# Swaps in a minibinder against a phage GP46 family protein

The target was a phage GP46 family protein from Pseudomonadota.

Target sequence: MPISARAENPGMDSRLDPSTGDYDRTRIADLSNAIYLRLTTPLGTYWADKTLGSKFHLLKRAKDLPRIKKLAQQYAQEALQPLIDTKRADKIDVVVEWAHDGHLRVYGQVYQYDVLLTPFSHFVKVS

Starting binder sequence: QSAKEVLKESIKVIKEVLKLIKKEPNYSKVREKFKYIQEMDGSPSEKALQKLIALLGFVKFFERKTKDPEMKEIYKKNKEKLEKSIKEIIRSQ

The predicted pose of the binder on its target:
Amino acid sequence: MPISARAENPGMDSRLDPSTGDYDRTRIADLSNAIYLRLTTPLGTYWADKTLGSKFHLLKRAKDLPRIKKLAQQYAQEALQPLIDTKRADKIDVVVEWAHDGHLRVYGQVYQYDVLLTPFSHFVKVS
Amino acid sequence: QSAKEVLKESIKVIKEVLKLIKKEPNYSKVREKFKYIQEMDGSPSEKALQKLIALLGFVKFFERKTKDPEMKEIYKKNKEKLEKSIKEIIRSQ
Repeated sequence: MPISARAENPGMDSRLDPSTGDYDRTRIADLSNAIYLRLTTPLGTYWADKTLGSKFHLLKRAKDLPRIKKLAQQYAQEALQPLIDTKRADKIDVVVEWAHDGHLRVYGQVYQYDVLLTPFSHFVKVS
Repeated sequence: QSAKEVLKESIKVIKEVLKLIKKEPNYSKVREKFKYIQEMDGSPSEKALQKLIALLGFVKFFERKTKDPEMKEIYKKNKEKLEKSIKEIIRSQ
């Protein structure tokens, strides 16, 4: 039995195998963790991958509330774009909504082949 | 409006949208996502939020795909309902 045929991540193939359209829980958890890390890590601070992270840390000094929401939308999209570039997703919808106590909620949906891979939601403190 | 009341209303919206999409061919995918969300760590409000966001994703897809203008309008209205419910539960936390 070939090792390469057995050793591969069968759930990873669901992103490369449109006929199934199914993902196992490990693949969804990995994608959810990648989204979390990309939104929470300050961009440029991870030496092994300078594209990992977001600019949300820049919002902590901002005072213009409408601009904060607009920038957060842009920063979230930029943080997640590498998932599209590396073909782990083909579409990501992102919305930013004000929460309480100076927090923003960044939420949305990640798709592959018109199939919802996962929703996501994350807090960003801006005050 | 209390966080408990908002959660109750969110669950009602979830149930109504599930009833709408129950006949869709991809309904098994919705059930799979809900099972995954239910098994996650988190408060009931966070799980309801995740379910609303997931349903919004499915309803947007069904709205794009349907060729029936009456169903398209129904999906559009339920998309708006989901968006409103998401905003309310976010602000209640």

All structures and binding outcomes described here were computed, not measured.

## I86K

Introducing I86K into the binder sharply lowered its predicted affinity relative to the starting design, our first reference. I86, on the binder's helix 4, had rested against target Y107, and with lysine there the complex could not be modelled reliably. A charged group probably suited this hydrophobic contact poorly. The swap was dropped.

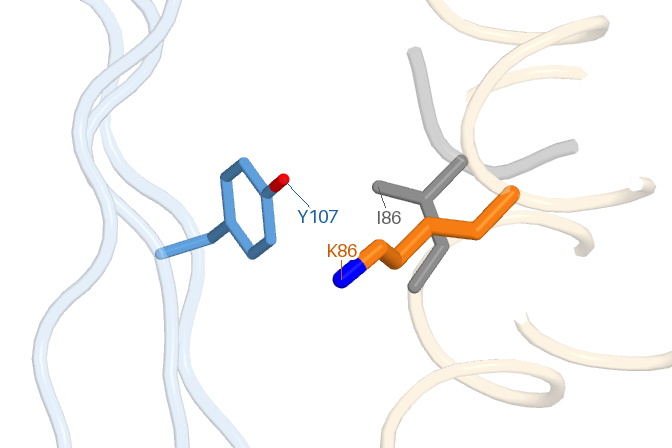
I86K beside target Y107, with the old side chain gray, the new one orange and target residues blue. Here and below, any dashes link polar atoms that lie close in one sampled model; the description keeps to bonds found in a majority of the models.

## E46W/G57A

When the binder carried E46W/G57A, its predicted affinity fell far below that of the reference. On helix 3, E46 had formed a salt bridge with target R105, and the G57 backbone had hydrogen-bonded to target Y111. The mutant had no dependable binding mode, and this comparison could not separate the swaps. Neither was kept.

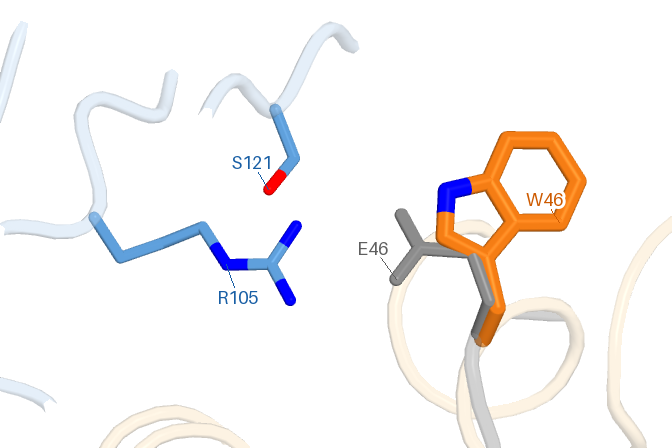
E46W near target R105 and S121, with the mutant laid onto the earlier design's pose.

## E46W

The single E46W mutant was predicted to be a far worse binder than the reference. Its placement on the target was again uncertain, plausibly because a bulky, neutral ring had replaced the charge partner of target R105. E46W was therefore enough to cause a large loss, which left the effect of G57A unknown. The starting design remained the reference.

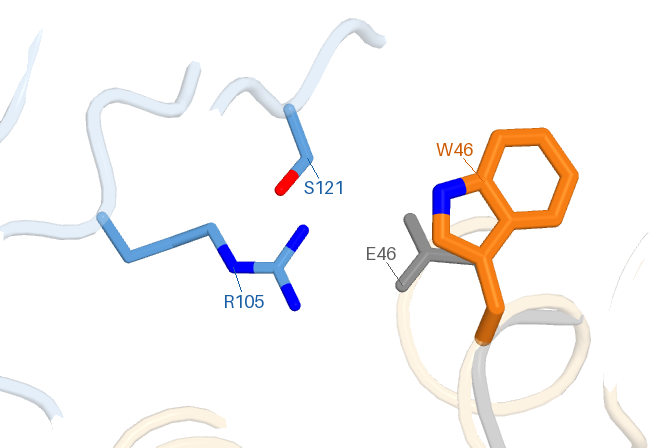
E46W alone, laid onto the earlier design's pose beside target R105 and S121.

## K33M

The K33M mutant was compared with the reference, and its predicted binding was better. K33, on helix 2, had touched target L117 and hydrogen-bonded to the backbone of target L116 and L117. Methionine gave up those bonds and settled against target Y23, L116 and P119. This largely nonpolar patch seemed to prefer a flexible hydrophobic chain to a charged one. The mutant became the reference.

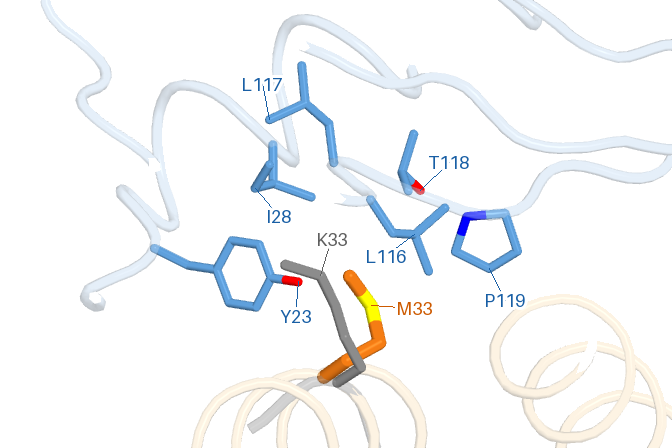
K33M among target Y23, I28 and L116 through P119.

## I53W

When we introduced I53W, we saw much looser predicted binding. I53, on helix 3, had fitted against target Y107, G108, Q109 and P119, with a backbone hydrogen bond to Q109. Tryptophan was probably too large for so closely surrounded a site, and no credible complex emerged. Isoleucine stayed.

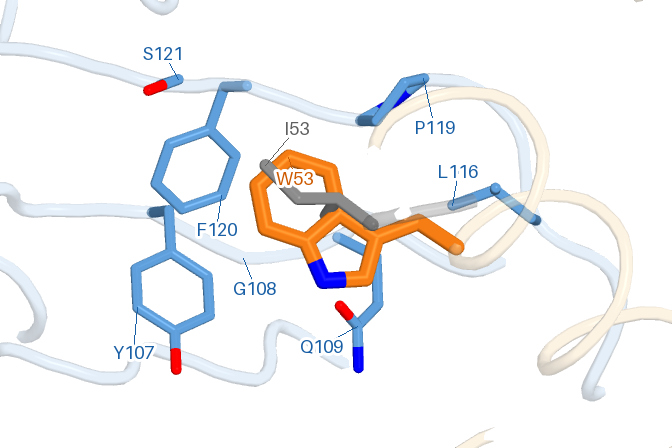
I53W with nearby target residues, including Y107, G108, Q109 and P119.

## L49H

Introducing L49H greatly lowered the binder's predicted affinity. L49, on helix 3, had lain against target R105, whereas the mutant could not be placed with confidence. Arginine has a nonpolar stretch below its charged tip, which leucine may have covered better than a polar ring could. The reference was unchanged.

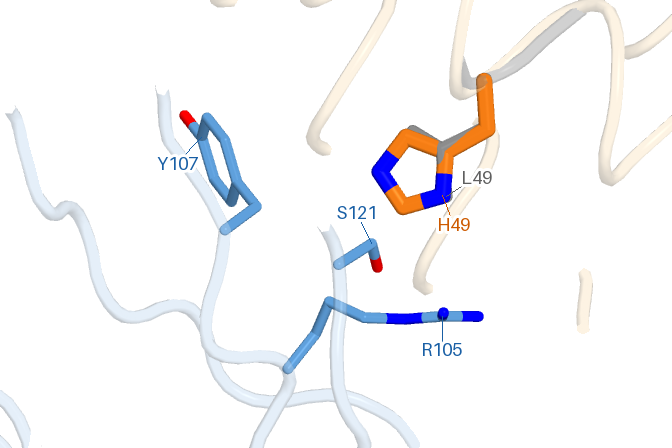
L49H laid onto the earlier design's pose, near target R105, Y107 and S121.

## F61K/K87L

With F61K/K87L in the binder, predicted affinity fell steeply. F61 on helix 3 had contacted target D114, and K87 on helix 4 had contacted target E97. Lysine near aspartate might look attractive, but the model gave no trustworthy arrangement in which to check that pairing. Losing the aromatic surface, the positive charge near target E97, or both could have mattered. The pair was discarded.

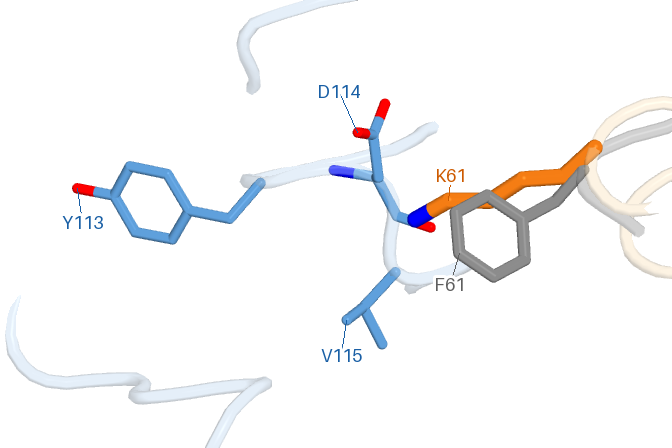
F61K laid onto the earlier design's pose, beside target Y113, D114 and V115.

## L49V

The L49V mutant was modelled as a much worse binder than the reference. Valine kept this helix 3 position hydrophobic, yet the binding mode became uncertain. Being shorter and branched nearer the backbone, it may have failed to reach target R105, and it also favors helices less than leucine does. Leucine was retained.

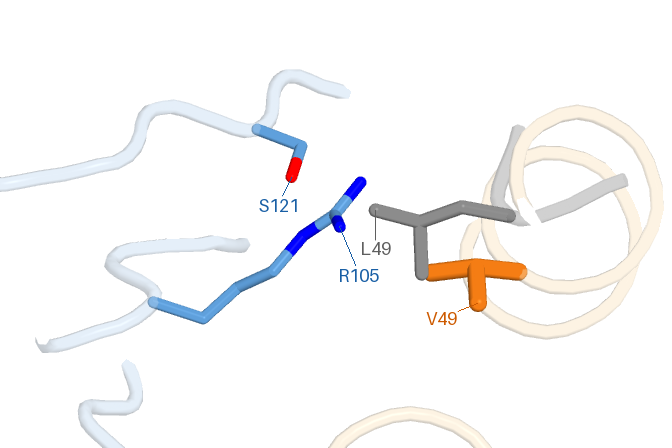
L49V next to target R105 and S121.

## Q50N

Set against the reference, the Q50N mutant was judged better in predicted binding. Q50, on helix 3, had only grazed target P119, F120 and S121, and the shorter asparagine still brushed P119 and S121. These faint contacts did not explain the gain. Q50N joined K33M in the reference.

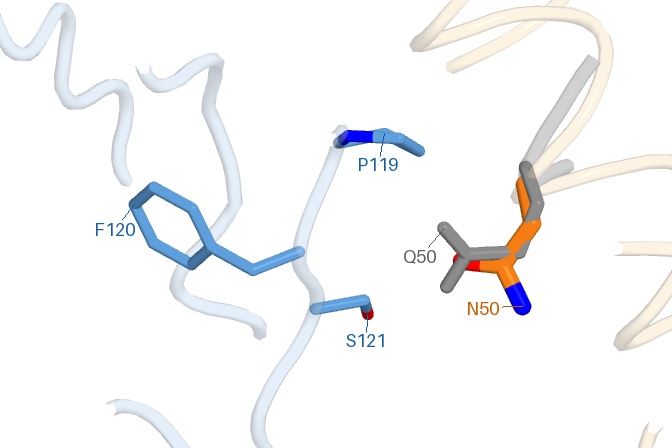
Q50N alongside target P119, F120 and S121.

## F58G/R64K

On introducing F58G/R64K, we saw far looser binding in the prediction. Both positions lay on helix 3. F58 had leaned on target L116, which glycine hardly reached. R64 had formed a salt bridge with target D114 while sitting near the like-charged target K91, and lysine kept no lasting contact at all. Binder M33 picked up contact with target L116, but evidently did not compensate. Lost packing, the lost bridge or a helix loosened by glycine could each have contributed. Neither swap was carried forward.

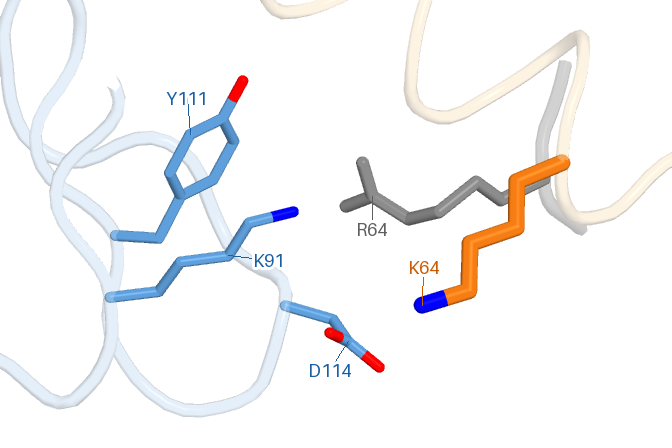
R64K with target K91, Y111 and D114.

## I53L

Introducing I53L lowered predicted affinity by a wide margin. Leucine preserved the contact with target Y107 and the backbone hydrogen bond to target Q109, but no longer packed against target G108, Q109 or P119. Binder I90 also lost touch with target E97. Since leucine and isoleucine are isomers, this result, together with I53W, suggested that the site depended on exact shape as well as hydrophobicity. The reference kept I53.

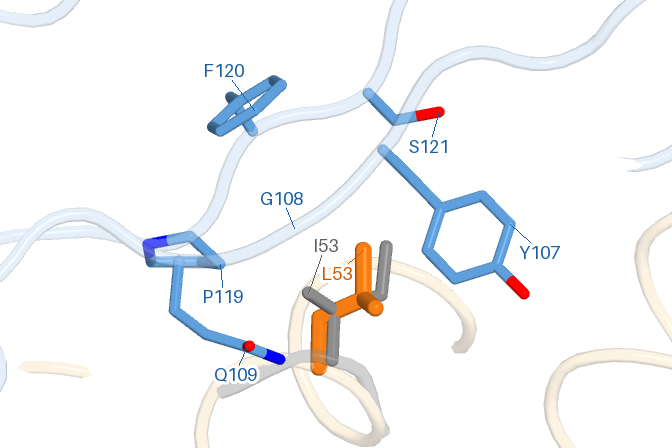
I53L amid target Y107 through Q109 and P119 through S121.

## G57L/I86V

When the binder carried G57L/I86V, its expected affinity dropped heavily. The reference had a backbone hydrogen bond from G57 to target Y111 and a contact between I86 and target Y107, while the mutant had no well-defined bound position. Leucine may have crowded a place where helix 3 approached the target closely, or valine may have left a gap beside helix 4. Neither swap was tested alone, and both were dropped.

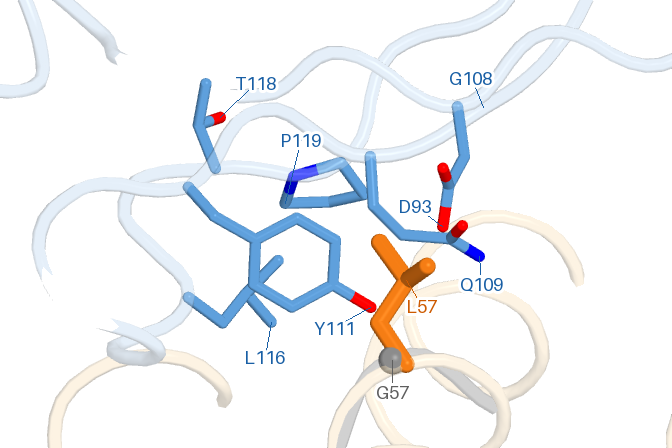
G57L laid onto the earlier design's pose, among target residues including Q109, Y111 and L116.

## L20N

The L20N mutant was predicted to be about as good a binder as the reference. Neither side chain at this helix 1 position made sustained contact with the target, which fitted the outcome. Elsewhere, binder K29 gained a hydrogen bond to the backbone of target G21, without evident benefit. The swap was not adopted.

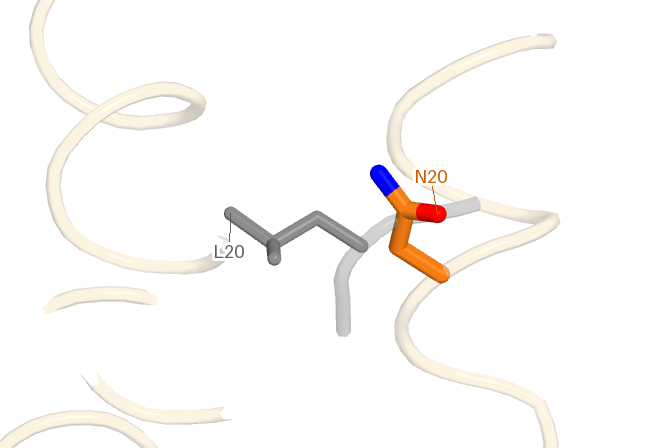
L20N, with no target residue close enough to be drawn.

## L20H/M33Q

The L20H/M33Q mutant was weighed against the reference, and its computed binding was worse. Binder position 20 again stayed out of the interface. M33, which in this reference rested on target P119, gave way to a glutamine that touched target L116 and hydrogen-bonded to the backbone of target L117. That resembled the original lysine and made the polar swap at 33 the likelier cause, although L20H could not be excluded. The reference stood.

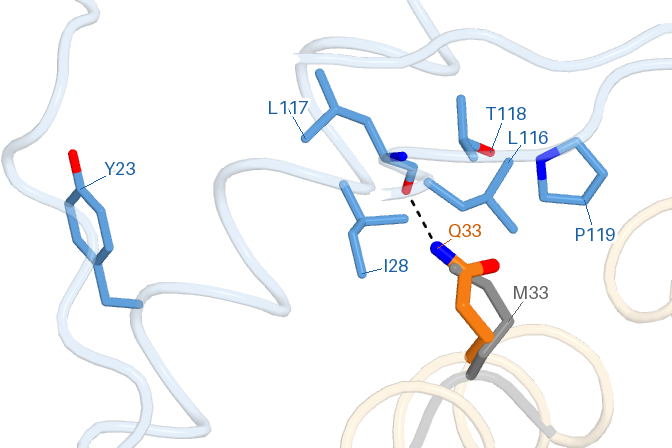
M33Q with target Y23, I28 and L116 through P119.

## L49Y

When we introduced L49Y, modelled binding became much looser. No reliable complex showed what replaced leucine's contact with target R105. With histidine, valine and tyrosine all faring badly, the simplest inference was that this site suited leucine's particular combination of length, shape and nonpolar character. L49 stayed.

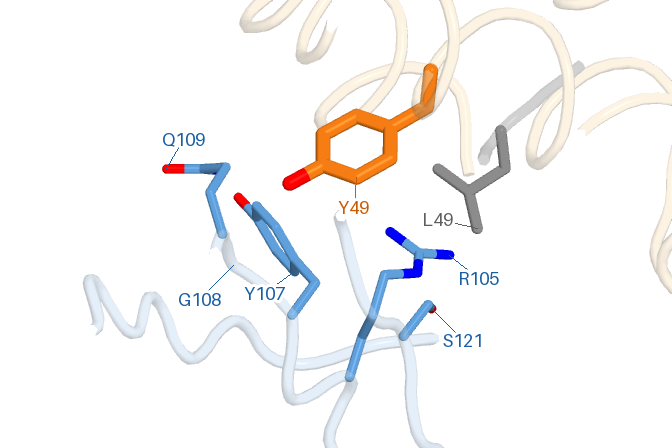
L49Y near target R105, Y107, G108, Q109 and S121.

## N26L/K29R

Introducing N26L/K29R into the binder raised its predicted affinity. On helix 2, K29 had only skimmed target V115, whereas arginine hydrogen-bonded to the backbone of target L116. Binder M33 also shifted from target P119 to L116. Position 26 had no persistent target contact before or after. Arginine's reach and multiple hydrogen-bond donors offered one explanation, but leucine might also have steadied the helix, so the credit belonged to the pair. Both entered the reference.

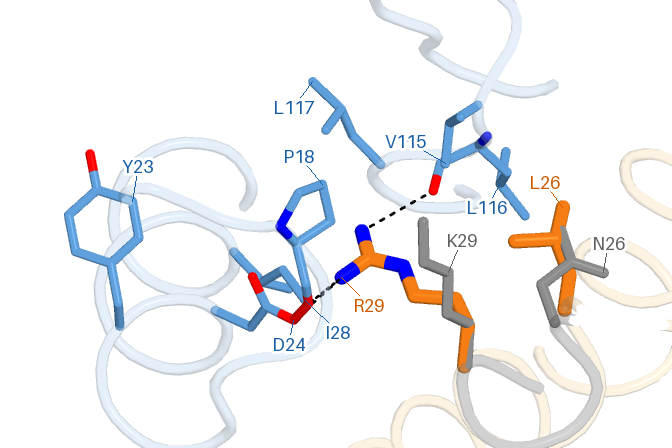
N26L/K29R with target residues including Y23, V115, L116 and L117.

## I11L/E46D

With I11L/E46D in the binder, predicted affinity held roughly steady. Position 11, on helix 1, did not engage the target in either form, and D46 maintained the salt bridge with target R105. Alongside E46W, this suggested that a negative charge at 46 mattered more than the exact length of its side chain. The swaps were not taken forward.

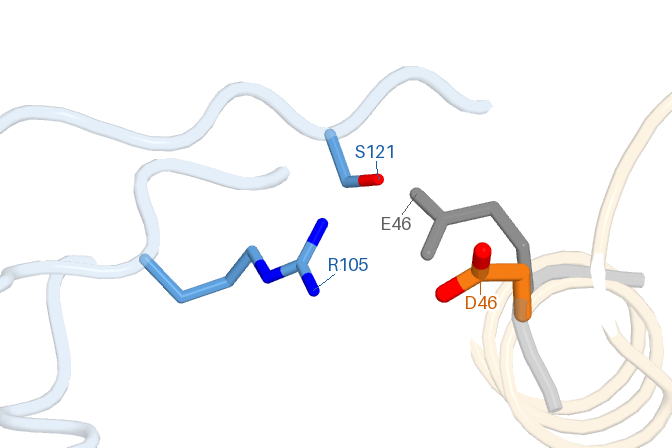
E46D beside target R105 and S121.

## The final design: N26L/K29R/K33M/Q50N

The best design carried N26L/K29R/K33M/Q50N. It was predicted to bind far better than the starting design, and its interface was modelled with confidence.

Final binder sequence: QSAKEVLKESIKVIKEVLKLIKKEPLYSRVREMFKYIQEMDGSPSEKALNKLIALLGFVKFFERKTKDPEMKEIYKKNKEKLEKSIKEIIRSQ

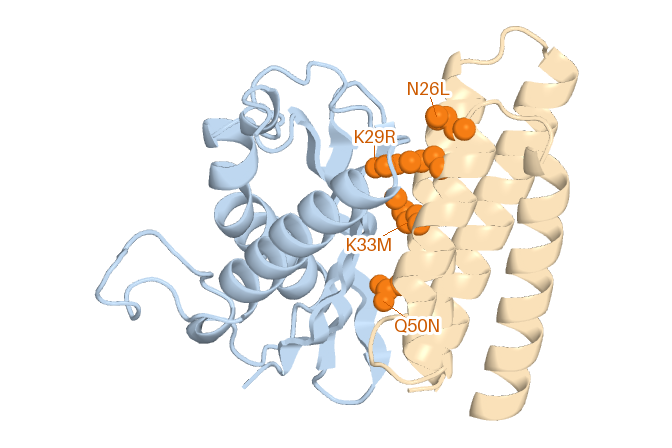
The whole final complex, with the target pale blue, the binder pale orange and side chains that differ from the start as orange spheres.

## What this target wanted from a binder

The predictions favored preserving the fit of binder helices 3 and 4 against the target's strands. Single swaps supported isoleucine at 53 against target Y107 through Q109 and P119, leucine at 49 against target R105, and isoleucine over lysine at 86 against target Y107. Binder position 46 did best with an acid facing target R105, whether glutamate or aspartate. Paired swaps gave less direct support for keeping binder G57, F58, F61, R64 and K87. Binder Y36, E39, A54, K60, I90 and R91 also formed part of the interface but were never varied.

The predicted gains came from around that core: hydrophobic methionine at binder position 33 near target L116 and P119, asparagine at 50, and arginine at 29 reaching the target backbone, introduced together with leucine at 26. The predictions argued against polar or charged residues at 33, aromatic rings at 46, 49 or 53, and even such conservative reshaping of the core as L49V or I53L.